# Side-chain changes in a minibinder against a bacterial nucleotidyltransferase domain-containing protein

The target is a bacterial nucleotidyltransferase domain-containing protein, possibly one domain of it. All structures and binding outcomes here are computed, and none has been tested experimentally.

Target sequence: MGWPQLNHARMPVVLKEIPPLPPGWLKVSEHRERWECLRREAQEEARRLARILVDEYGALRVWLIGSTAGVWIFHEYSDVDIVVEGLDDRTFTRAWTRVPDLSRFRIDLRPRDELSDERWARLIPRPVLLAERP

Starting binder: MNLSPEEILSEILKAMDRIESMGLSGALDRDIAEEISMKLVIAHMKLEKAMSEGDEERTKFLSLHIQGFLQWVDNYVN

In silico complex, binder last:
């Protein structure tokens, strides 16, 4: 059995049961272009931070995951999820406390070894390699 | 239940987390989960803006409608 199929007719019926909303105040279509532009800006920023992590902190590899990588919707409240491979605990802590301050985006920096191989392979779809040490 | 605007903002964020989890796991149809999640973001932006501007009348208006929407979301996924 694939994805559960919900009856779309129920959504219109339920919507009629709540107080009338102002026309278009929750209209998603008016925000899609802005959110896609924001995602592209976040991706560019993530590439910049990844180079810093490799060049200044000695990271072996830096990955982008999550909504910024296209796994989920990206919007003003989204984190930019970055996974760093190859830093010892002390160096990671220094990066974790300093690198997010270099960005206007909310950066969620995590070490690769915090994620089990099972979680990485199964639950982290389509990681994007941003940078790698030569 | 009549939540304060600050409590409503918090409830919107909780709903966003729950809807994302359900959409990614397949407990809720992915396209529907994304649509609900996008509407929650818009609701949060509008209420936060009205609060930051000190627009009490608009804050009350949005609080009423957003609480109704949050209840609808809760009923839909439970």
């Amino acid at each position: 059995m694939g994805w559960p199929q919900l009856n779309h007719a129920r959504m219109p019926v339920v919507l009629k049961e709540i107080p009338p909303l102002p026309p278009g105040w929750l209209k998603v279509s008016e925000h899609r272009e802005r959110w896609e532009c924001l995602r592209r800006e976040a991706q560019e920023e993530a590439r910049r931070l990844a180079r810093i992590l490799v060049d200044e902190y000695g990271a072996l590899r830096v990955w982008l995951i999550g909504s910024t990588a296209g796994v989920w919707i990206f919007h003003e409240y989204s984190d930019v999820d970055i996974v760093v491979e190859g830093l010892d605990d002390r160096t990671f802590t220094r990066a974790w406390t300093r690198v997010p301050d270099l960005s206007r985006f909310r950066i969620d920096l995590r070490p690769r070894d915090e994620l089990s191989d099972e979680r990485w392979a199964r639950l982290i779809p389509r990681p994007v390699l941003l940078a790698e040490r030569p | 239940m009549n939540l304060s605007p600050e409590e409503i903002l918090s409830e919107i964020l909780k709903a966003m987390d729950r809807i994302e989890s359900m959409g990614l796991s397949g407990a809720l149809d992915r396209d529907i989960a994304e649509e609900i999640s996008m509407k929650l973001v818009i609701a949060h932006m509008k209420l936060e803006k009205a609060m930051s501007e000190g627009d009490e009348e608009r804050t009350k208006f949005l609080s009423l409608h957003i609480q109704g929407f949050l209840q609808w979301v809760d009923n839909y996924v439970n």

The 78-residue starting design has three helices. Helix 2 makes most of the contacts, laying Met38, Val41 and Ile42 against a target surface that includes helical residues Val28 and Trp35. The binder's Glu20, Leu24, Arg30 and Glu34 gather around target Trp72, in a loop that continues through Tyr77. Helix 3 meets another target loop, including Ile18, Pro22 and Trp25. Each step changes one binder residue in the template, the best design so far, and is judged against that template.

Step 1. The change p.Trp72Asn is expected to weaken the complex. The binder's own Trp72, in helix 3, covers target Val14 and Ile18, whereas asparagine finds no lasting partner. The binder repositions, losing among other contacts the salt bridge from its Glu35 to target Arg32. A small polar amide is probably a poor substitute for a broad ring on this hydrophobic patch.

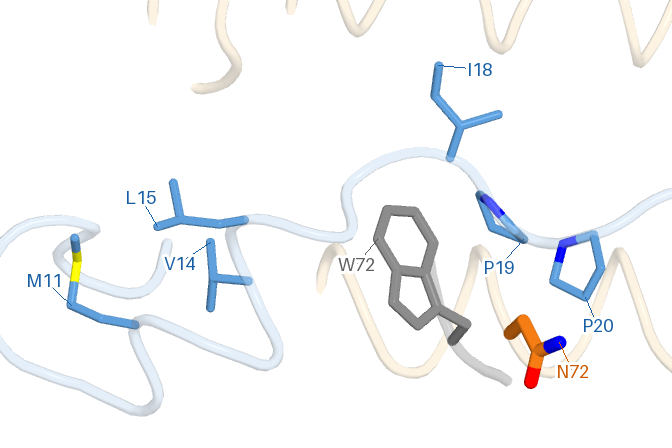
The change p.Trp72Asn near target Val14, Leu15 and Ile18, with the old side chain gray, the new one orange and target residues blue. Dashes in these pictures mark polar contacts in a single prediction; the text counts only contacts that most of the models share.

Step 2. If p.Arg30Val were made, binding would probably be severely compromised. Arg30, in binder helix 2, lies against target Trp72 and hydrogen-bonds to the backbone of target Val71. Valine is short and has no side-chain donor, so it presumably cannot do both jobs. The variant has no reliable modeled placement, leaving its contacts unknown.

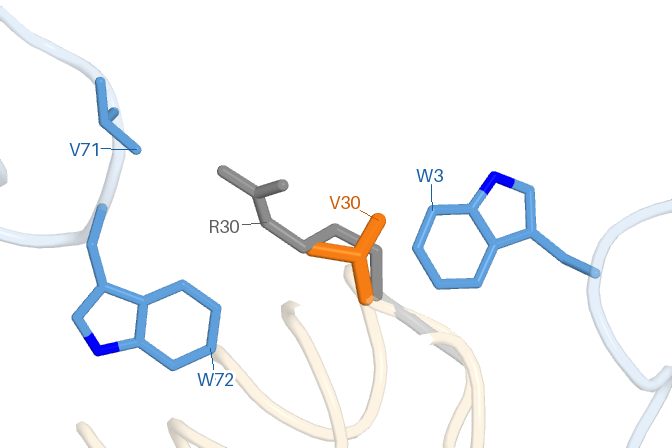
The change p.Arg30Val, overlaid on the earlier pose, near target Val71 and Trp72.

Step 3. With p.Glu20Ala, the binder is predicted to hold the target more loosely. Alanine, in helix 1, still touches target Trp72 as glutamate did, but the binder moves and its His65 parts from target Trp25. The shorter side chain may offer the tryptophan ring too little surface.

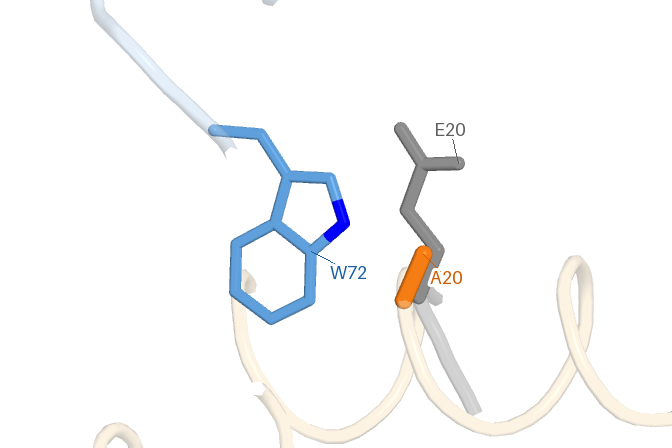
The change p.Glu20Ala beside target Trp72.

Step 4. If p.Ser37Tyr is made, the binder is expected to bind better. Serine, in helix 2, only grazes target Trp72 and Ile73. Tyrosine rests against both, reaches target His75 and hydrogen-bonds to it. A ring with a polar tip appears to suit this partly hydrophobic, partly polar loop. The binder resettles and gives up some contacts, including the hydrogen bonds from its Lys39 to the target's Leu26 backbone and from its His44 to target Tyr77. This variant becomes the template.

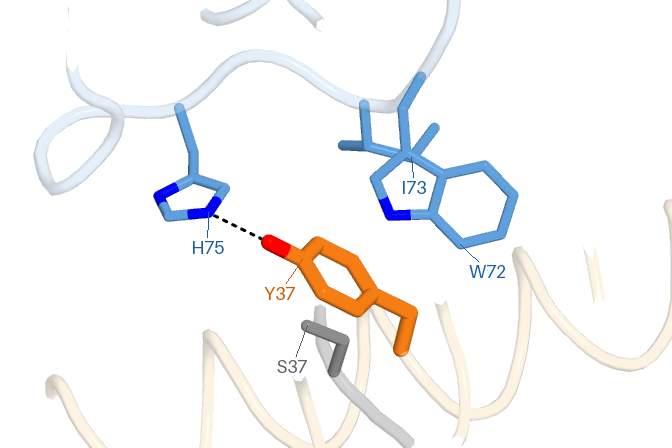
The change p.Ser37Tyr with target Trp72, Ile73 and His75.

Step 5. With the new template as the baseline, p.Leu24Trp sharply lowers predicted affinity. Leu24, in binder helix 1, sits against target Trp72. A much larger ring may crowd a spot already shared with several binder side chains, although the modeled complex is too uncertain to show this.

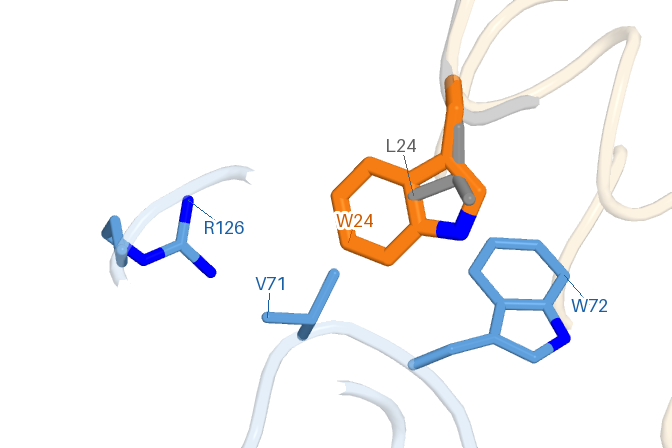
The change p.Leu24Trp, overlaid on the earlier pose, near target Val71, Trp72 and Arg126.

Step 6. What p.Glu34Phe produces is much weaker predicted binding. Glu34, in binder helix 2, lies along target Trp72 and Ile73. Phenylalanine might seem a natural partner for these hydrophobic residues, yet no dependable binding arrangement emerges. Glutamate's flexibility or its charge may matter here.

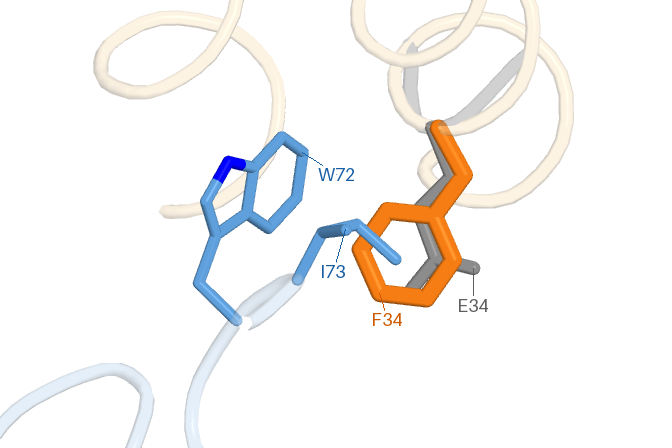
The change p.Glu34Phe, overlaid on the earlier pose, near target Trp72 and Ile73.

Step 7. The change p.Leu13Trp is expected to strengthen the complex. Leucine, in helix 1, has no consistent contact with the target, while tryptophan reaches target Tyr77. As the binder adjusts, its Val41 regains contact with that tyrosine and its His44 regains the hydrogen bond to it, both lost in step 4. The large ring plausibly helps enclose Tyr77. This variant becomes the template, carrying p.Leu13Trp/p.Ser37Tyr.

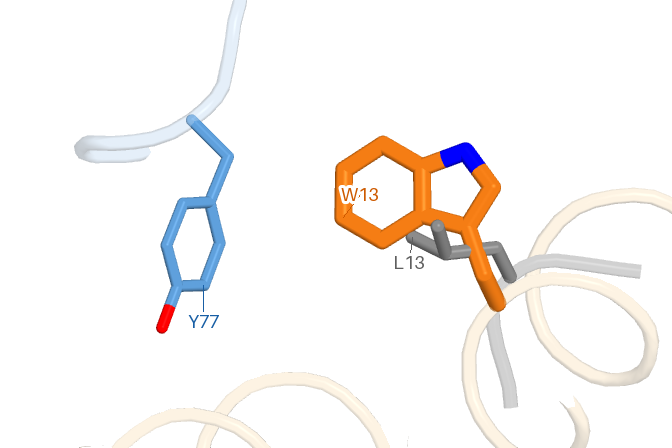
The change p.Leu13Trp beside target Tyr77.

Step 8. If p.Glu20Asp were made, binding would probably suffer greatly. Aspartate keeps the charge of the glutamate that touches target Trp72, but is one methylene shorter, and the complex can no longer be modeled with confidence. Together with step 3, this suggests that length matters. Aspartate also holds its charge nearer the backbone and favors helices less, which may add to the cost.

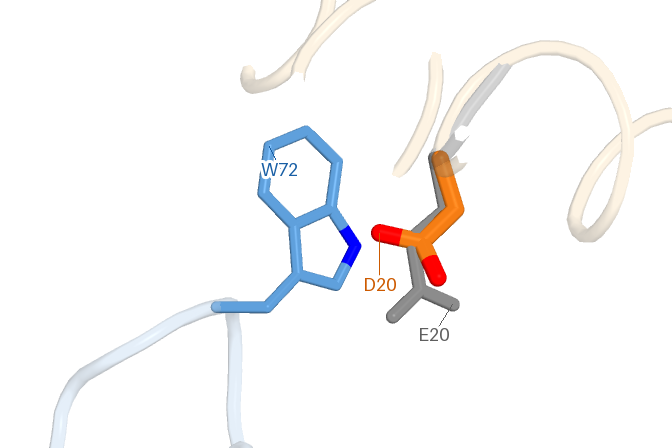
The change p.Glu20Asp, overlaid on the earlier pose, near target Trp72.

Step 9. With p.Glu34Thr, the binder is predicted to hold the target far more loosely. Threonine keeps the contact with target Ile73 but loses target Trp72, and the binder is displaced. Since both a large ring and a small branched residue fare badly here, the position seems to need something more particular than a given size.

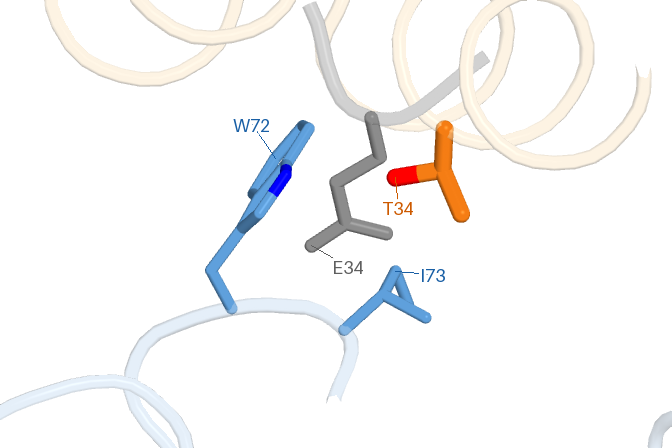
The change p.Glu34Thr with target Trp72 and Ile73.

Step 10. If p.Met16Lys is made, the binder is expected to bind about equally well. Methionine, in helix 1, merely brushes target His75, and lysine makes no persistent contact. Although the binder moves, there is apparently little to lose at this peripheral position. The template keeps methionine.

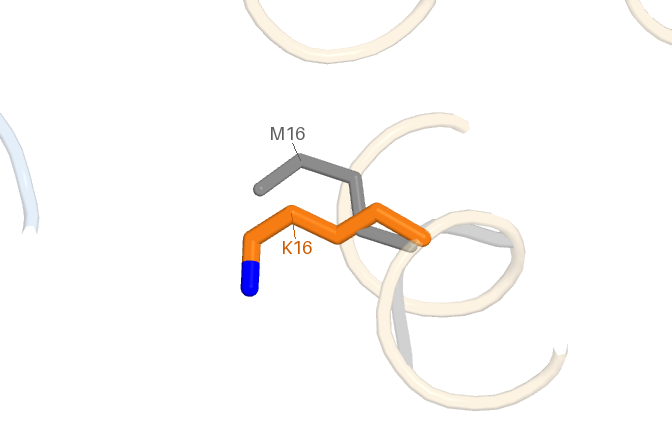
The change p.Met16Lys, with the old binder overlaid on the new pose and no target residue near enough to draw.

Step 11. Relative to the template, p.Glu20Lys keeps predicted affinity near baseline. The binder moves, but lysine lies against target Trp72 as glutamate does. Reversing the charge is tolerated where shortening the side chain is not, so the useful feature is probably the run of methylene groups beside the ring. The template keeps glutamate.

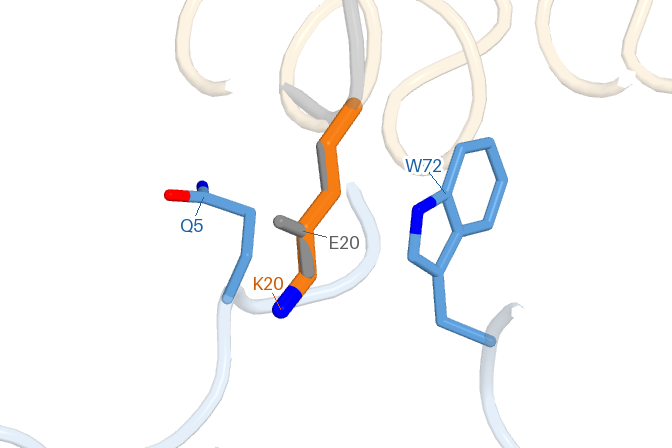
The change p.Glu20Lys near target Gln5 and Trp72, with the old binder overlaid on the new pose.

Step 12. What p.Ile42Ala produces is weaker predicted binding. Ile42, in binder helix 2, nestles among target Leu26, Val28, His31 and Trp35, whereas alanine only skims target Trp25 and His31. The binder repositions and its Met45 gains a backbone hydrogen bond to target Tyr77, which seemingly cannot make up for an underfilled hydrophobic site.

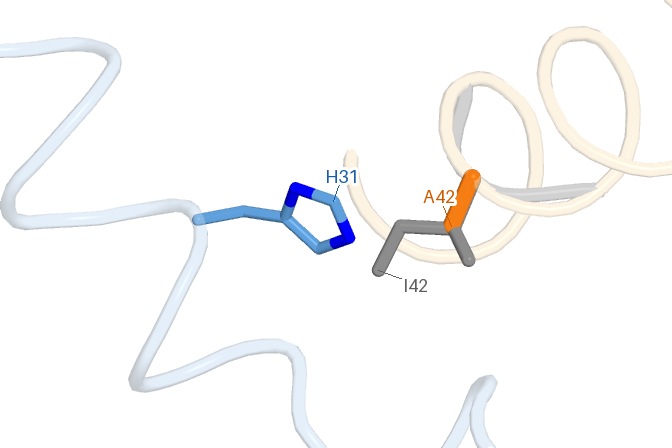
The change p.Ile42Ala near target His31, with the old binder overlaid on the new pose.

Step 13. The change p.His65Trp is expected to strengthen the complex. Histidine, in helix 3, touches target Leu21 and Trp25, while tryptophan lies against Leu21 and Pro22, a surface well suited to a broad, less polar ring. The interface also rearranges. Binder Glu34 gains a salt bridge to target Arg32, and binder Lys39 gains contact with target Ile18 and a hydrogen bond to the Pro19 backbone. Binder Lys39 and Ile42 leave target Leu26, and binder Ile66 leaves target Trp25. The benefit may come from the ring, the new seating or both. The template now carries p.Leu13Trp/p.Ser37Tyr/p.His65Trp.

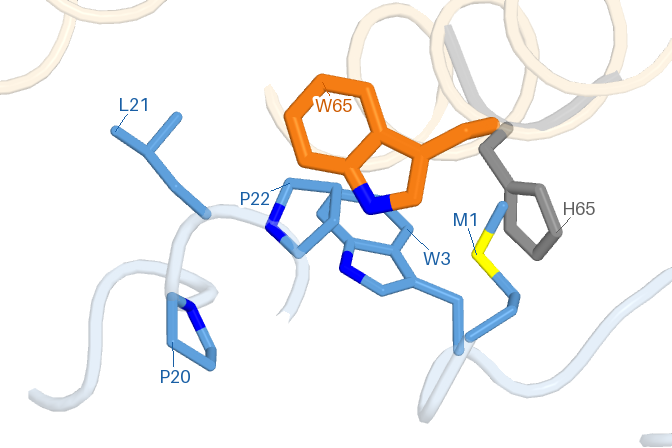
The change p.His65Trp near target Pro20, Leu21 and Pro22, with the old binder overlaid on the new pose.

Step 14. If p.Tyr37Asn were made, binding would probably be badly compromised. Asparagine still touches target Trp72 but loses Ile73 and His75, including the hydrogen bond. Binder Tyr76 also parts from target Leu15, while binder Ala33 and Met45 pick up target Trp72 and Glu76, respectively. An amide can form hydrogen bonds, but this one apparently lacks the reach.

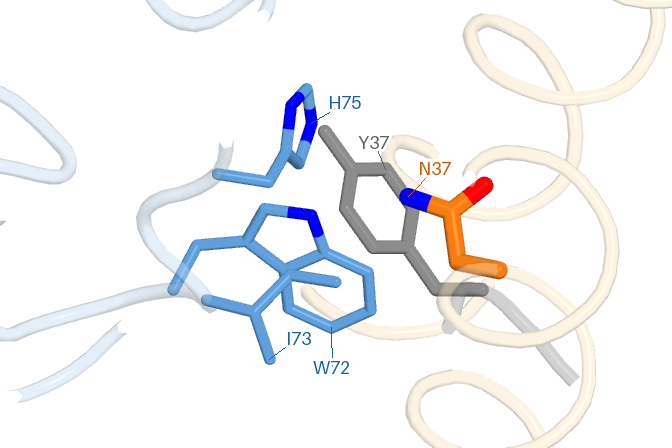
The change p.Tyr37Asn with target Trp72, Ile73 and His75.

Step 15. With p.Glu34Tyr, the binder is predicted to hold the target much more loosely. Tyrosine retains contact with target Trp72 but loses Ile73 and the salt bridge to target Arg32. That bridge cannot be the whole explanation, because phenylalanine and threonine fare badly in templates that lack it. Glutamate probably contributes a slender, flexible fit as well as charge.

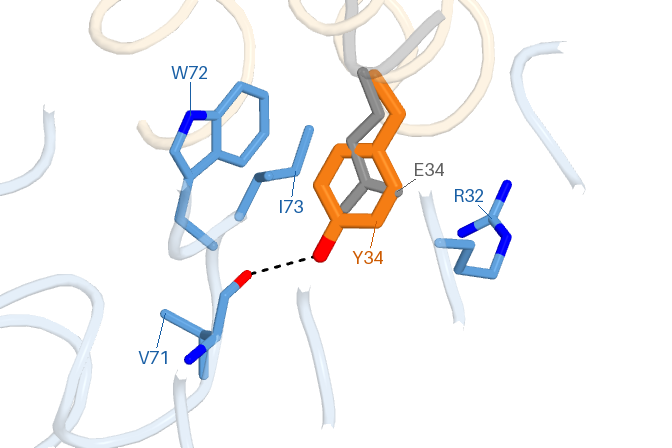
The change p.Glu34Tyr with target Arg32, Trp72 and Ile73.

Step 16. If p.Glu35Asp is made, the binder is expected to bind about as well as before. In this template Glu35, in helix 2, touches target Ile18, and aspartate does the same. The shortening that is so costly at binder position 20 is tolerated here, presumably because the contact survives. The template keeps glutamate.

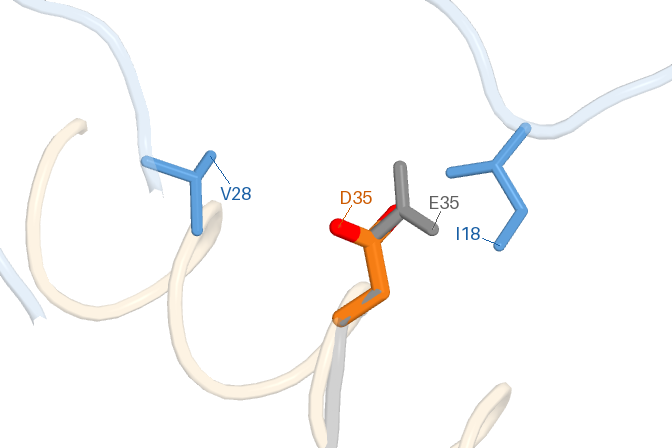
The change p.Glu35Asp near target Ile18 and Val28.

Step 17. Against the template, p.Ile42Pro greatly lowers predicted affinity. Isoleucine now contacts target Leu21, Trp25, Val28, His31 and Trp35, and proline lets go of Leu21 and Val28. Neighboring binder residues gain contacts, such as Met38 with target His31 and Ala43 with target Trp25, without offsetting the loss. Like alanine, proline probably underfills the site, and its lack of a backbone NH may also strain helix 2.

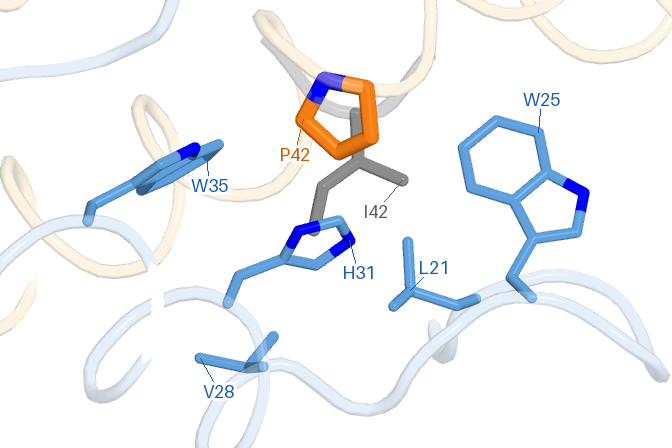
The change p.Ile42Pro among target Leu21, Trp25, Val28, His31 and Trp35.

Step 18. What p.Tyr37Ile produces is far weaker predicted binding. Like asparagine, isoleucine keeps target Trp72 but loses Ile73 and His75. Binder Tyr76 again leaves target Leu15, though binder Met45 and Phe69 gain target Glu76 and Ile18, respectively. Neither a short polar nor a branched hydrophobic side chain replaces tyrosine, suggesting that its reach, ring and hydroxyl work together.

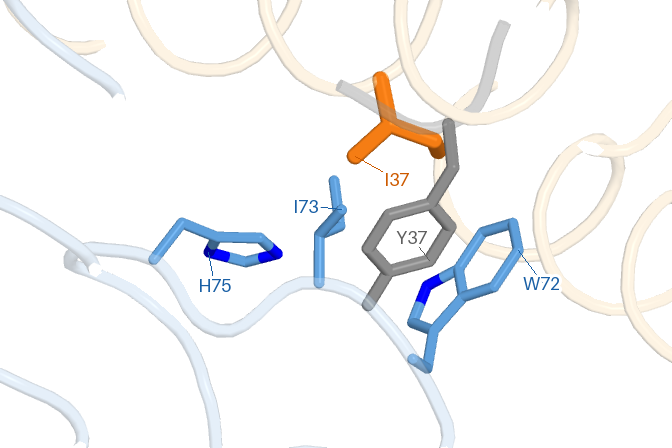
The change p.Tyr37Ile with target Trp72, Ile73 and His75.

Step 19. The change p.Arg30Leu is expected to weaken the complex. Leucine preserves the contact with target Trp72 and removes a positive charge lying near target Arg126, but it forfeits the hydrogen bond to the target's Val71 backbone. That bond seems to outweigh any repulsion. The penalty is milder than for valine in an earlier template, perhaps because leucine still reaches the ring.

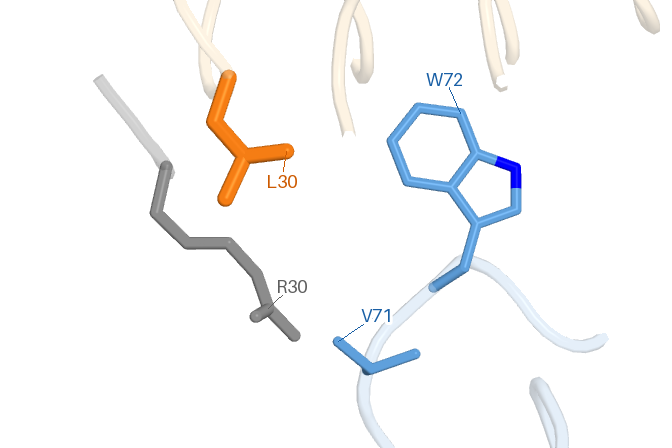
The change p.Arg30Leu with target Val71 and Trp72.

The best design overall is the template from step 13, carrying p.Leu13Trp/p.Ser37Tyr/p.His65Trp. It is predicted to bind far better than the starting design, and its interface is modeled with confidence.

Final binder: MNLSPEEILSEIWKAMDRIESMGLSGALDRDIAEEIYMKLVIAHMKLEKAMSEGDEERTKFLSLWIQGFLQWVDNYVN

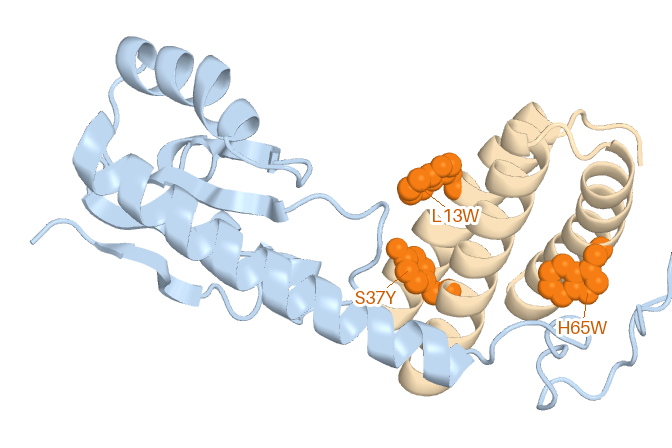
The whole final complex, with the target pale blue, the binder pale orange and side chains that differ from the start as orange spheres.

For this target, the predictions favor aromatic side chains where the binder otherwise makes limited contact: Trp13 against target Tyr77, Tyr37 spanning target Trp72, Ile73 and His75, and Trp65 against target Leu21 and Pro22. They also favor keeping the binder's Trp72, finally beside target Ile18 and Pro19, and a substantial, helix-compatible hydrophobe such as Ile42 beside target Val28 and Trp35. Binder Met38, Lys39, Val41, His44 and Met45 also line the interface, but their preferences are untested.

Around target Trp72, the predictions favor long, flexible binder side chains: glutamate or lysine at 20, arginine at 30 to reach the target's Val71 backbone, and glutamate at 34, which can pair with target Arg32. Leucine is preferred to tryptophan at 24, while binder positions 16 and 35 tolerate the changes tried. What the predictions disfavor is added rings at binder positions 24 and 34, shorter side chains at 20, 30, 34, 37, 42 and 72, and proline within helix 2 at position 42.